Redesigning a minibinder for a cyclase from Thioalkalivibrio sp.

Target cyclase: MPSIETQAFLPADPHTVFRLLRNVEDFPRYTRTVETVTPLGGERYQWSVRVGGVRYQWVIEIIQSEEPERLAWKSVTGITNTGRYRLMPSRGGTDLRLVIDYTLNSRLLDKTVGRVAGPVVRRISAEVLERVQERLAAEAT

Starting binder: MSEEEEERRRRLARELMRLIDEELEDLARRIREEEDEDEEVKEEYRSLISSFSQIFFFVFPFFIAVYIFHEEKKKQ

Predicted complex (target, then binder):
């Protein structure tokens, strides 16, 4: 089963970090790519997203919410996935760990996309963080 | 938490999301340029874009948290 695992230290206490992660319903305020996130009841949320002119929709369910230590979800529709955060206190802040396990629906692409998706997500993650830091440094001068 | 702190965090999240939106559109464009010939291959590339989109949005709260809290530390 393909998985993505990443970890970071955050200089904030675990309750503050947990509350930010829990508040994912604000995503449409951050980006026009996420058109809506609609509560369906029962801790379920329908996401509607547009990329390259094509709309994609999926439903997730929050299955664990134990502030400040654990937050987890599973897919209800869309690609099969489960994800979980673990938040551990550390000197000066929080050690945050994310694990996502996923399975793709296409039989022909399942093996290929699985081998590519984890490394690509990790690489894009590092690149996005680096680009954001560079832009903010340029704006500060 | 005050409304001013929440709005500041929203501004930081929007800055990060603009970069992520650009990466998703660039990925979609590059994949489509490679899939130009075969209808079966085109359908598989659409499936790939859908899968990456879902994965990106599952990881984004992690990156938003990393970005926000490191930026807030710098301003202390």
């Amino acid at each position: 089963m393909p998985s993505i695992e990443t970890q970071a230290f955050l200089p904030a206490d675990p309750h503050t970090v947990f509350r930010l992660l829990r508040n994912v319903e604000d995503f449409p305020r951050y980006t026009r790519t996420v058109e809506t996130v609609t509560p369906l009841g029962g801790e379920r949320y329908q996401w509607s997203v547009r990329v390259g002119g094509v709309r994609y929709q999926w439903v997730i369910e929050i299955i664990q919410s134990e502030e400040p230590e654990r937050l987890a979800w599973k897919s209800v529709t869309g690609i099969t996935n489960t994800g979980r955060y673990r938040l551990m206190p550390s000197r000066g802040g929080t050690d945050l760990r994310l694990v996502i396990d996923y399975t793709l629906n296409s039989r022909l692409l399942d093996k290929t996309v699985g081998r590519v998706a984890g490394p690509v997500v990790r690489r894009i993650s590092a690149e996005v963080l680096e680009r954001v830091q560079e832009r903010l440094a340029a704006e500060a001068t | 938490m005050s409304e001013e702190e929440e709005e500041r965090r929203r501004r930081l999240a929007r800055e990060l999301m603009r970069l992520i939106d650009e990466e998703l559109e660039d990925l979609a464009r590059r994949i489509r340029e490679e899939e130009d010939e075969d209808e079966e291959v085109k359908e598989e590339y659409r499936s790939l874009i859908s899968s990456f989109s879902q994965i990106f949005f599952f990881v984004f709260p992690f990156f938003i948290a990393v970005y926000i809290f490191h930026e807030e530390k710098k301003k202390q």

All the structures and shifts in binding here are computed, and none has been measured.

The first round makes the change S51E, at a binder serine that only grazes target I79, L104 and V113. Is the variant predicted to be stronger or weaker? Neither, so the starting binder remains the working design. The glutamate rests against target I79, L104 and N105 and hydrogen bonds to the N105 backbone, but losses near target Y30 and T31 may offset that.

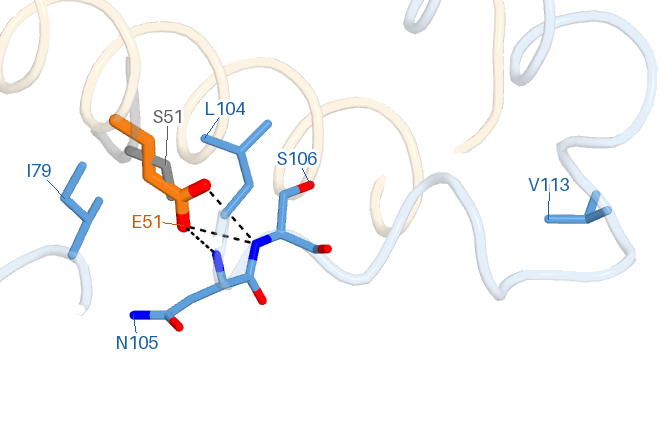
S51E near target I79, L104 and N105, with the old side chain gray, the new one orange and target residues blue. The close-ups each come from a single predicted structure, whose polar contacts are dashed; a bond that most other predictions lack is treated as absent in the text.

Next come R46Q, I55T, V66T and Y67F. Binder R46 brushes target Y56, while I55 sits against target I79, Y102 and V121, V66 against L10, and Y67 against V132. Would you expect the modelled hold to loosen? Yes, it loosens, and the set is dropped. No reliable pose emerges. Two polar threonines in greasy surroundings are plausible culprits, though neither is tested alone.

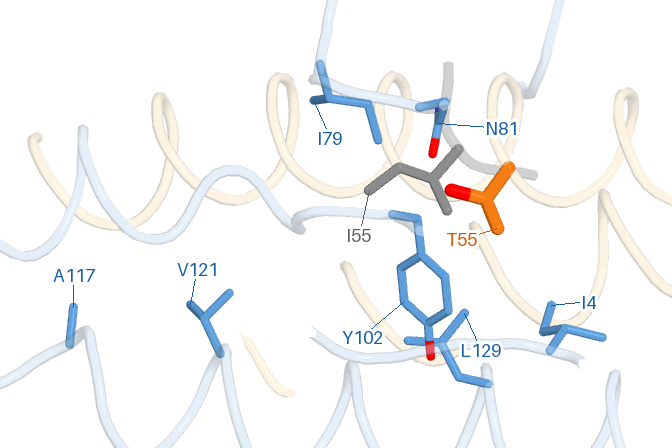
I55T with target I79, Y102 and V121.

Now take L19I, Q54D, F62Y and A65F. Binder L19 touches target R131, and Q54 meets target W58 and hydrogen bonds to the I79 backbone. Binder F62 nestles among target T6, A8, Y85, L96 and L98, while A65 skims L10, L20 and L21. Does predicted binding drop? Yes, steeply, and the set is discarded. The model cannot place this binder with confidence. Crowding at 62 or 65, or a buried charge at 54, could be responsible.

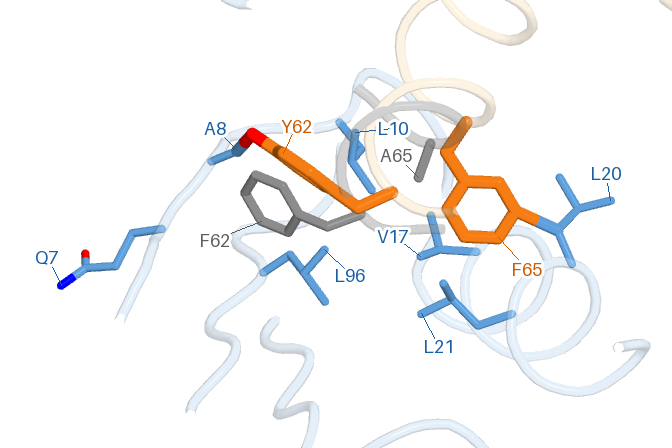
F62Y and A65F near target A8, L10, L20 and L96.

The next round combines S50H, S51E, F58P and K73A. Binder S50 touches target Y56, S51 grazes I79, F58 lies against W58, I60, W73 and N81, and K73 meets P11. Is this variant going to bind worse in the model? No, better, and it becomes the working design. H50 and E51 hydrogen bond to the backbones of target Q57 and N105. P58 keeps target W73 and adds a backbone bond to Y85, and A73 still meets P11. S51E did little alone, so the gain probably involves the others.

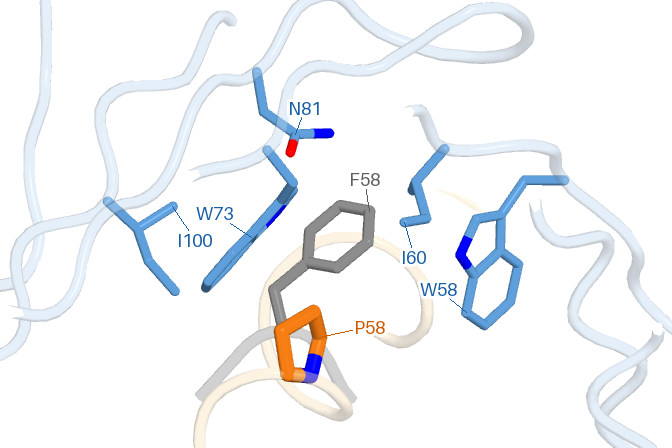
F58P beside target W58, I60, W73 and N81.

Consider E23D, E25Y, E44V and F52Q. Binder E23 and E44 form salt bridges with target R131 and R107, E25 skims G52, and F52 leans on I124. True or false: these changes weaken predicted binding? True, by a lot, so they are left behind. D23 keeps its bridge, but V44 touches only target L108, Y25 finds no steady partner, and Q52 makes scant contact. Losing the oily phenylalanine may be part of the cost.

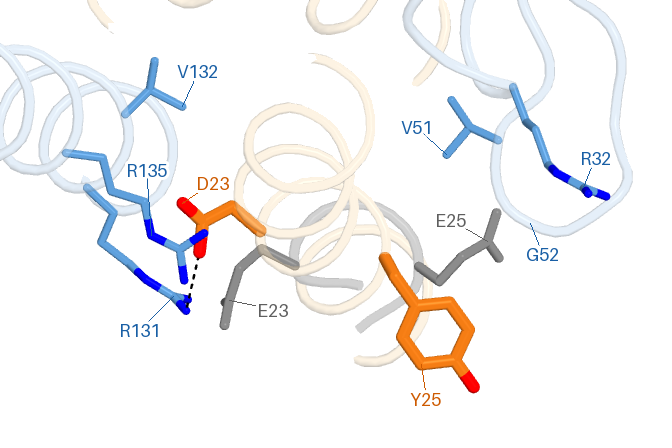
E23D and E25Y with target R131, V51 and G52.

A13W enlarges an alanine in the binder's first helix that rests on target Y30. Is the predicted result a stronger binder or a weaker one? A much weaker one, and alanine stays. The tryptophan reaches target L20, F27 and Y30, but binder I64 loses target F27, and binder F62 loses its backbone bond to Y85. The big ring probably pushes its neighbors out of place.

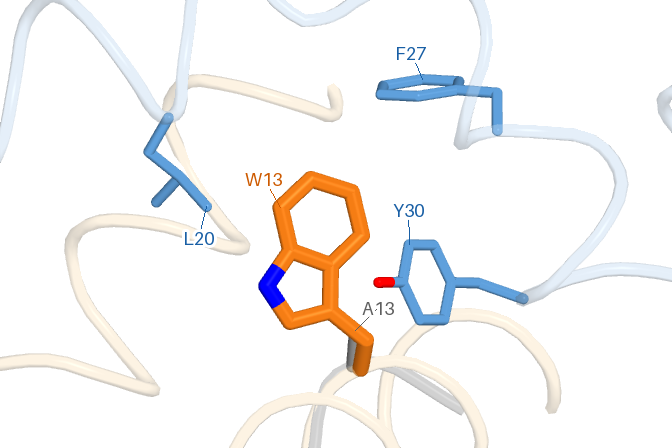
W13 of the A13W variant with target L20, F27 and Y30.

Next are E15Q, I31V, V41A and Q54L. Binder E15 pairs with target R135, I31 grazes I124, V41 touches V113, and Q54 hydrogen bonds to the T77 and I79 backbones. Should the computed grip loosen? Yes, it does, and the set is dropped. The first three new residues make no lasting contact. L54 touches target W58 and I79 and bonds to N81 through its backbone, but lacks glutamine's bonding side chain. Several small losses may add up.

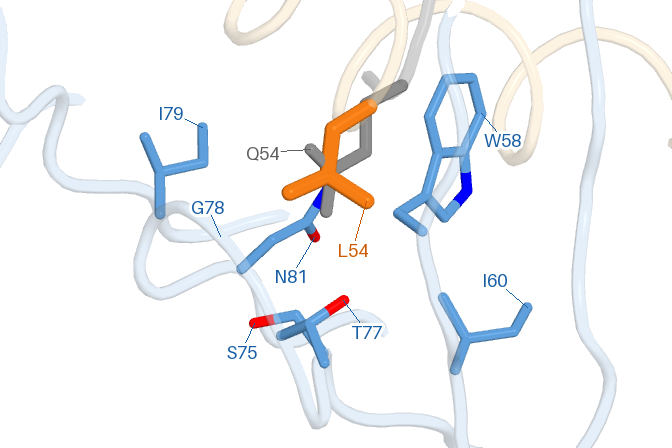
Q54L among target W58, T77, I79 and N81.

F56L trims a binder ring that touches target I4 and S125. Does modelled binding fall? No, it climbs, and the change joins the working design. The leucine meets target V121, and nearby binder F52 picks up target A117. A smaller hydrophobic side chain may let the two helices settle together more comfortably.

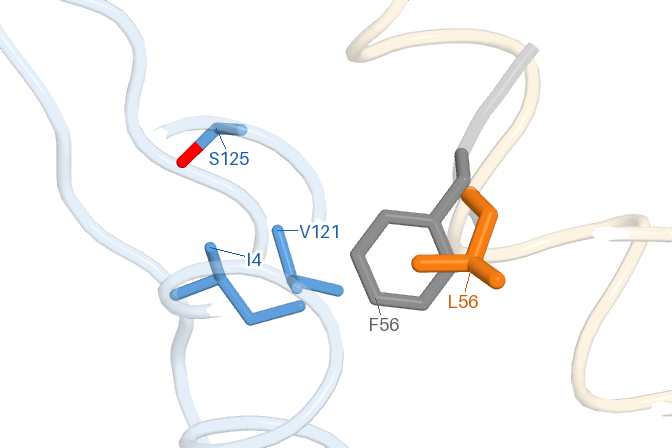
F56L with target I4, V121 and S125.

S53L replaces a binder serine lying against target W58. Will the variant be predicted to bind worse? No, better, so it is carried forward. The leucine contacts target V51, Y56 and W58, and likely fills a hydrophobic patch that serine was too small and polar to cover.

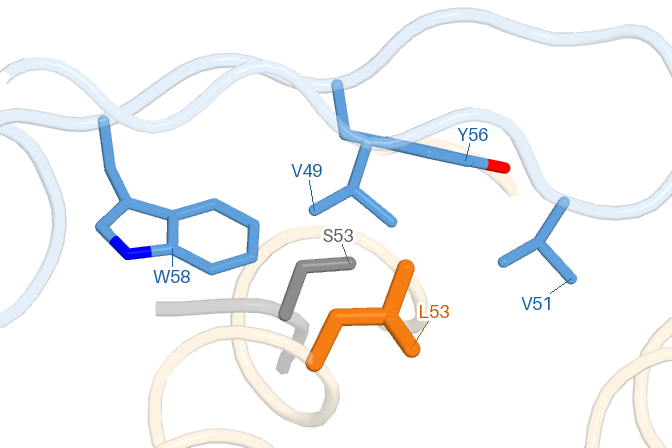
S53L beside target V51, Y56 and W58.

H50S undoes an earlier change, removing a histidine that touches target Y56 and hydrogen bonds to the Q57 backbone. True or false: predicted binding weakens? False; it barely shifts, and H50 stays. Serine keeps the Y56 contact without the bond, which suggests that the bond is worth little here.

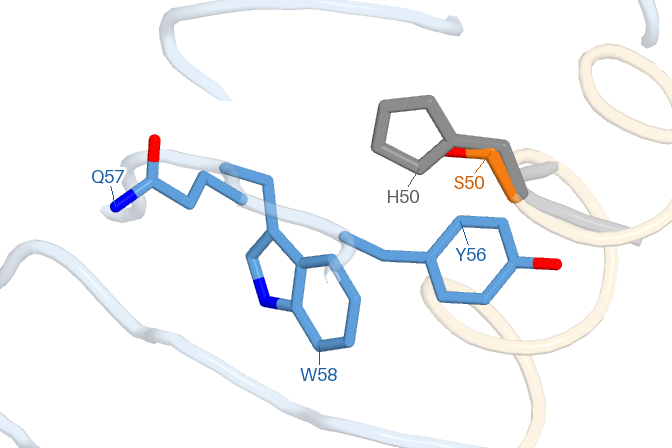
H50S with target Y56, Q57 and W58.

E44A shortens a binder glutamate now lying against target L108 and V113. Stronger or weaker, as computed? Stronger, and the working design takes it on. Alanine keeps V113, while binder Y45 gains target V120 and V121, and binder L48 gains G118. Removing a charge from this oily surface may allow a closer approach.

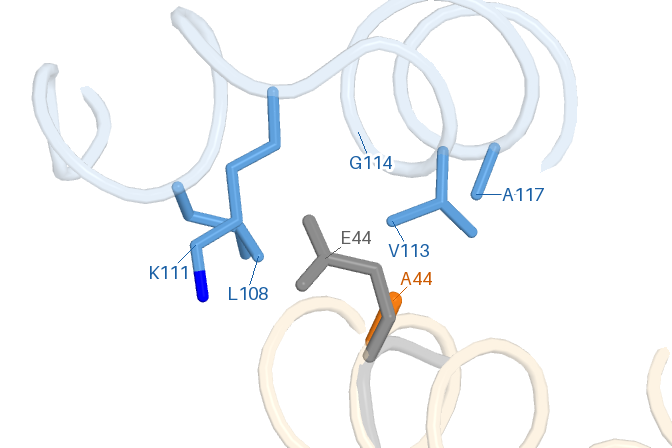
E44A near target L108, V113 and A117.

D21E adds one carbon to a binder aspartate that hydrogen bonds to target T31 and T33. Would you expect a looser hold in the model? Yes, far looser, and aspartate stays. Glutamate keeps T31 and gains a salt bridge and a hydrogen bond with target R32, yet loses T33. The shorter side chain apparently has the right reach for both threonines.

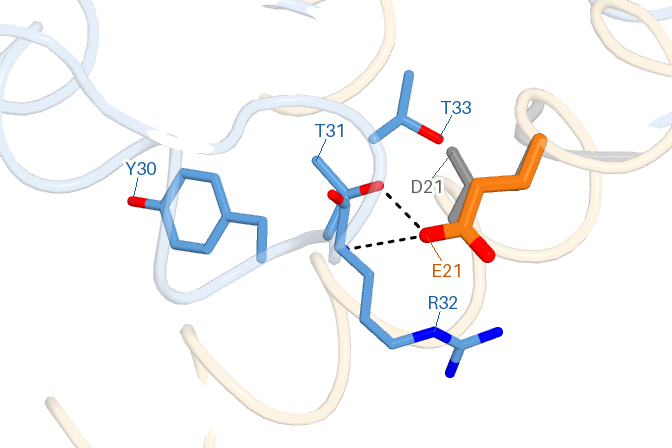
D21E with target T31, R32 and T33.

P58L replaces the binder proline that touches target W73 and bonds through its backbone to Y85. Does predicted binding drop? No, it holds steady, and P58 is retained. Leucine contacts target I60, W73, N81 and I100 but gives up the Y85 bond, perhaps an even trade.

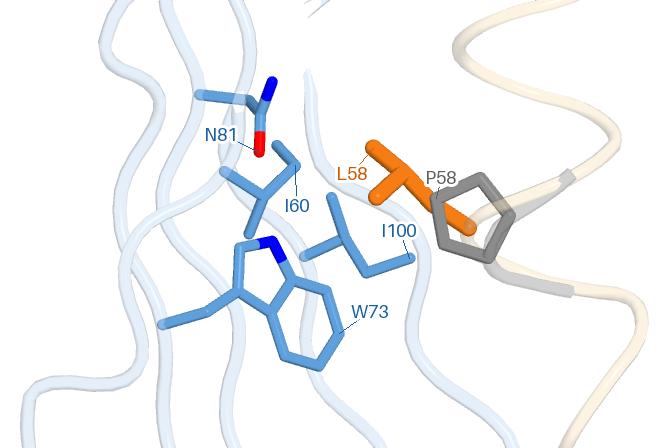
P58L among target I60, W73, N81 and I100.

A65D alters the binder alanine that skims target L10, L20 and L21. Is it going to bind worse, by prediction? Yes, much worse, and it is rejected. No trustworthy pose is found. Burying a charge among leucines is probably costly, and since the earlier set containing A65F also lost its pose, space may be tight too.

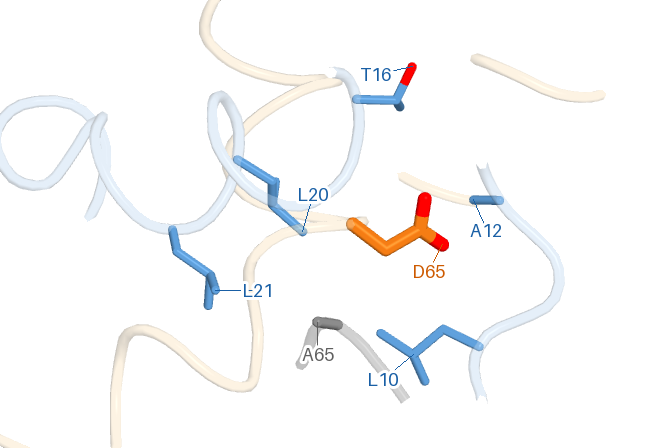
A65D, laid onto the earlier design's pose, with target L10, L20 and L21.

I49L reshapes a binder side chain resting on target Y56. True or false: the modelled binder gets weaker? False; little changes, and I49 stays. Leucine touches the same tyrosine, so either branching pattern seems to serve.

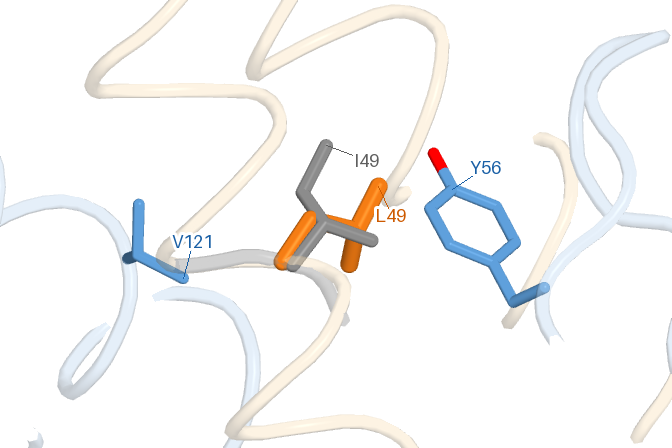
I49L with target Y56 and V121.

R30K swaps a binder arginine that touches target I124, pairs with E127 and sits near the like-charged R131. Is predicted binding stronger or weaker? Neither, so R30 remains. Lysine preserves all three relationships, suggesting that either long, positive side chain will do.

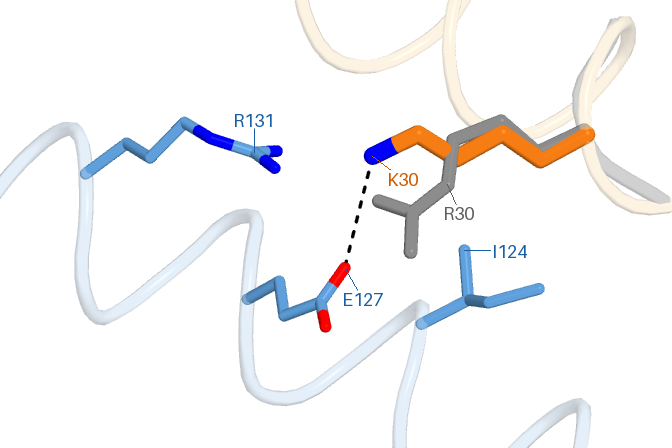
R30K with target I124, E127 and R131.

Now try E25Y, R46K, L48I and A73M. Binder E25 hydrogen bonds to the target G52 backbone, R46 touches V54, L48 spans L108, A117, G118 and V121, and A73 meets P11. Should the computed hold loosen? Yes, greatly, and the set is dropped. The pose shifts. Y25 touches target G52 without bonding, K46 only brushes V54, I48 meets L109 instead, and M73 keeps P11. E25Y has now appeared in two large losses, but never alone.

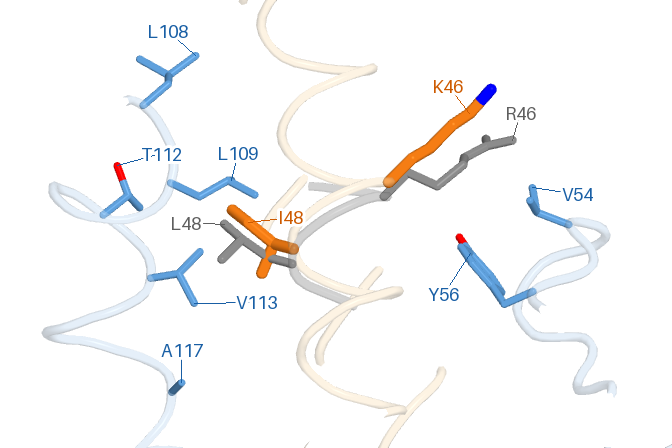
L48I and R46K near target V54, L108, L109 and A117.

V59L lengthens a binder valine tucked against target I4, L98 and L129. Does binding drop in the model? No, it stays level, and V59 is kept. Leucine trades target L98 for I100, so this pocket appears to accept either residue.

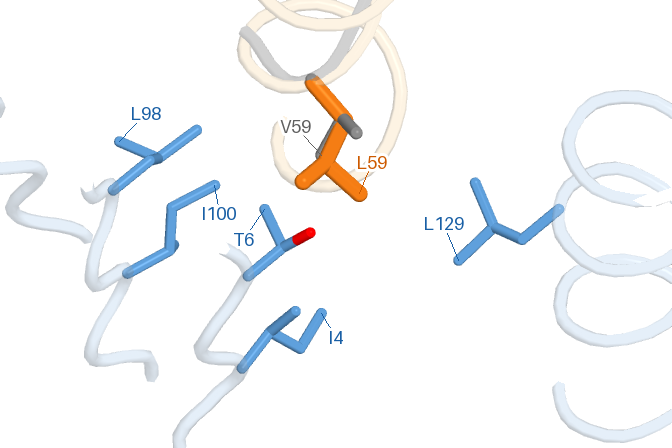
V59L among target I4, L98, I100 and L129.

Another round brings L19M, R30E, F52I and F57M. Binder L19 touches target R135, R30 pairs with E127, F52 covers L104, V121, R122 and S125, and F57 lies on V34, V49 and W58. Is this variant predicted to bind worse? Yes, worse, and it is set aside. M19 keeps its contact and M57 adds target F27 and W47, but E30 loses the salt bridge and I52 touches only V121 and I124. The charge reversal or either lost ring could explain the decline.

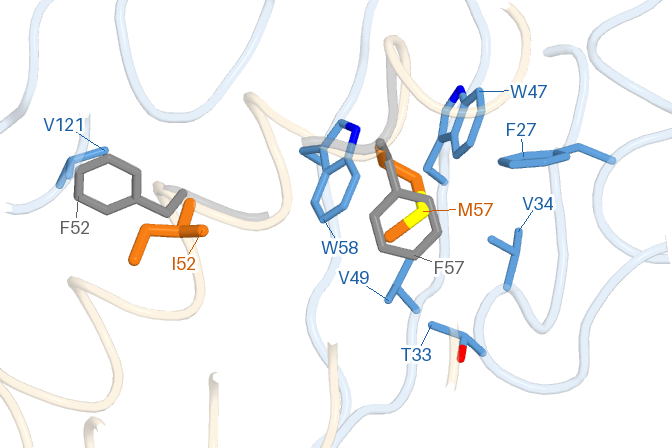
F57M and F52I with target V34, V49, W58 and V121.

The best design carries E44A, S50H, S51E, S53L, F56L, F58P and K73A. It is predicted to bind far better than the start, with a confidently modelled interface.

Its sequence: MSEEEEERRRRLARELMRLIDEELEDLARRIREEEDEDEEVKEAYRSLIHEFLQILFPVFPFFIAVYIFHEEAKKQ

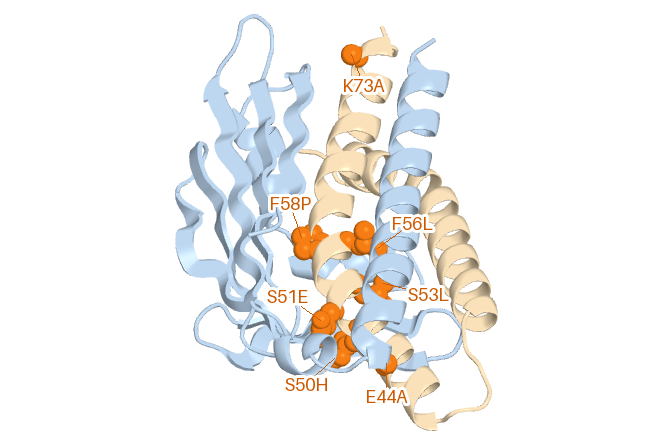
The final complex, with the target pale blue, the binder pale orange and changed side chains as orange spheres.

The predictions favor a largely hydrophobic second helix, fitted closely to the target. The clearest gains come from leucine at binder position 53, against target V51, Y56 and W58, leucine at 56, and alanine at 44, beside target V113. Binder L48, F52, I55, F57, F62, F63 and F69 supply much of the remaining packing, though none was changed alone. On the first helix, the models favor a short aspartate at 21 for target T31 and T33, and accept arginine or lysine at 30 opposite target E127.

Binder positions 49, 50, 58 and 59 tolerate the substitutions tried. The predictions argue against bulk at 13, extra length at 21 and charge at 65. At both 13 and 21, a side chain that touches more of the target gives much weaker predicted binding, so fit appears to matter more than added contact.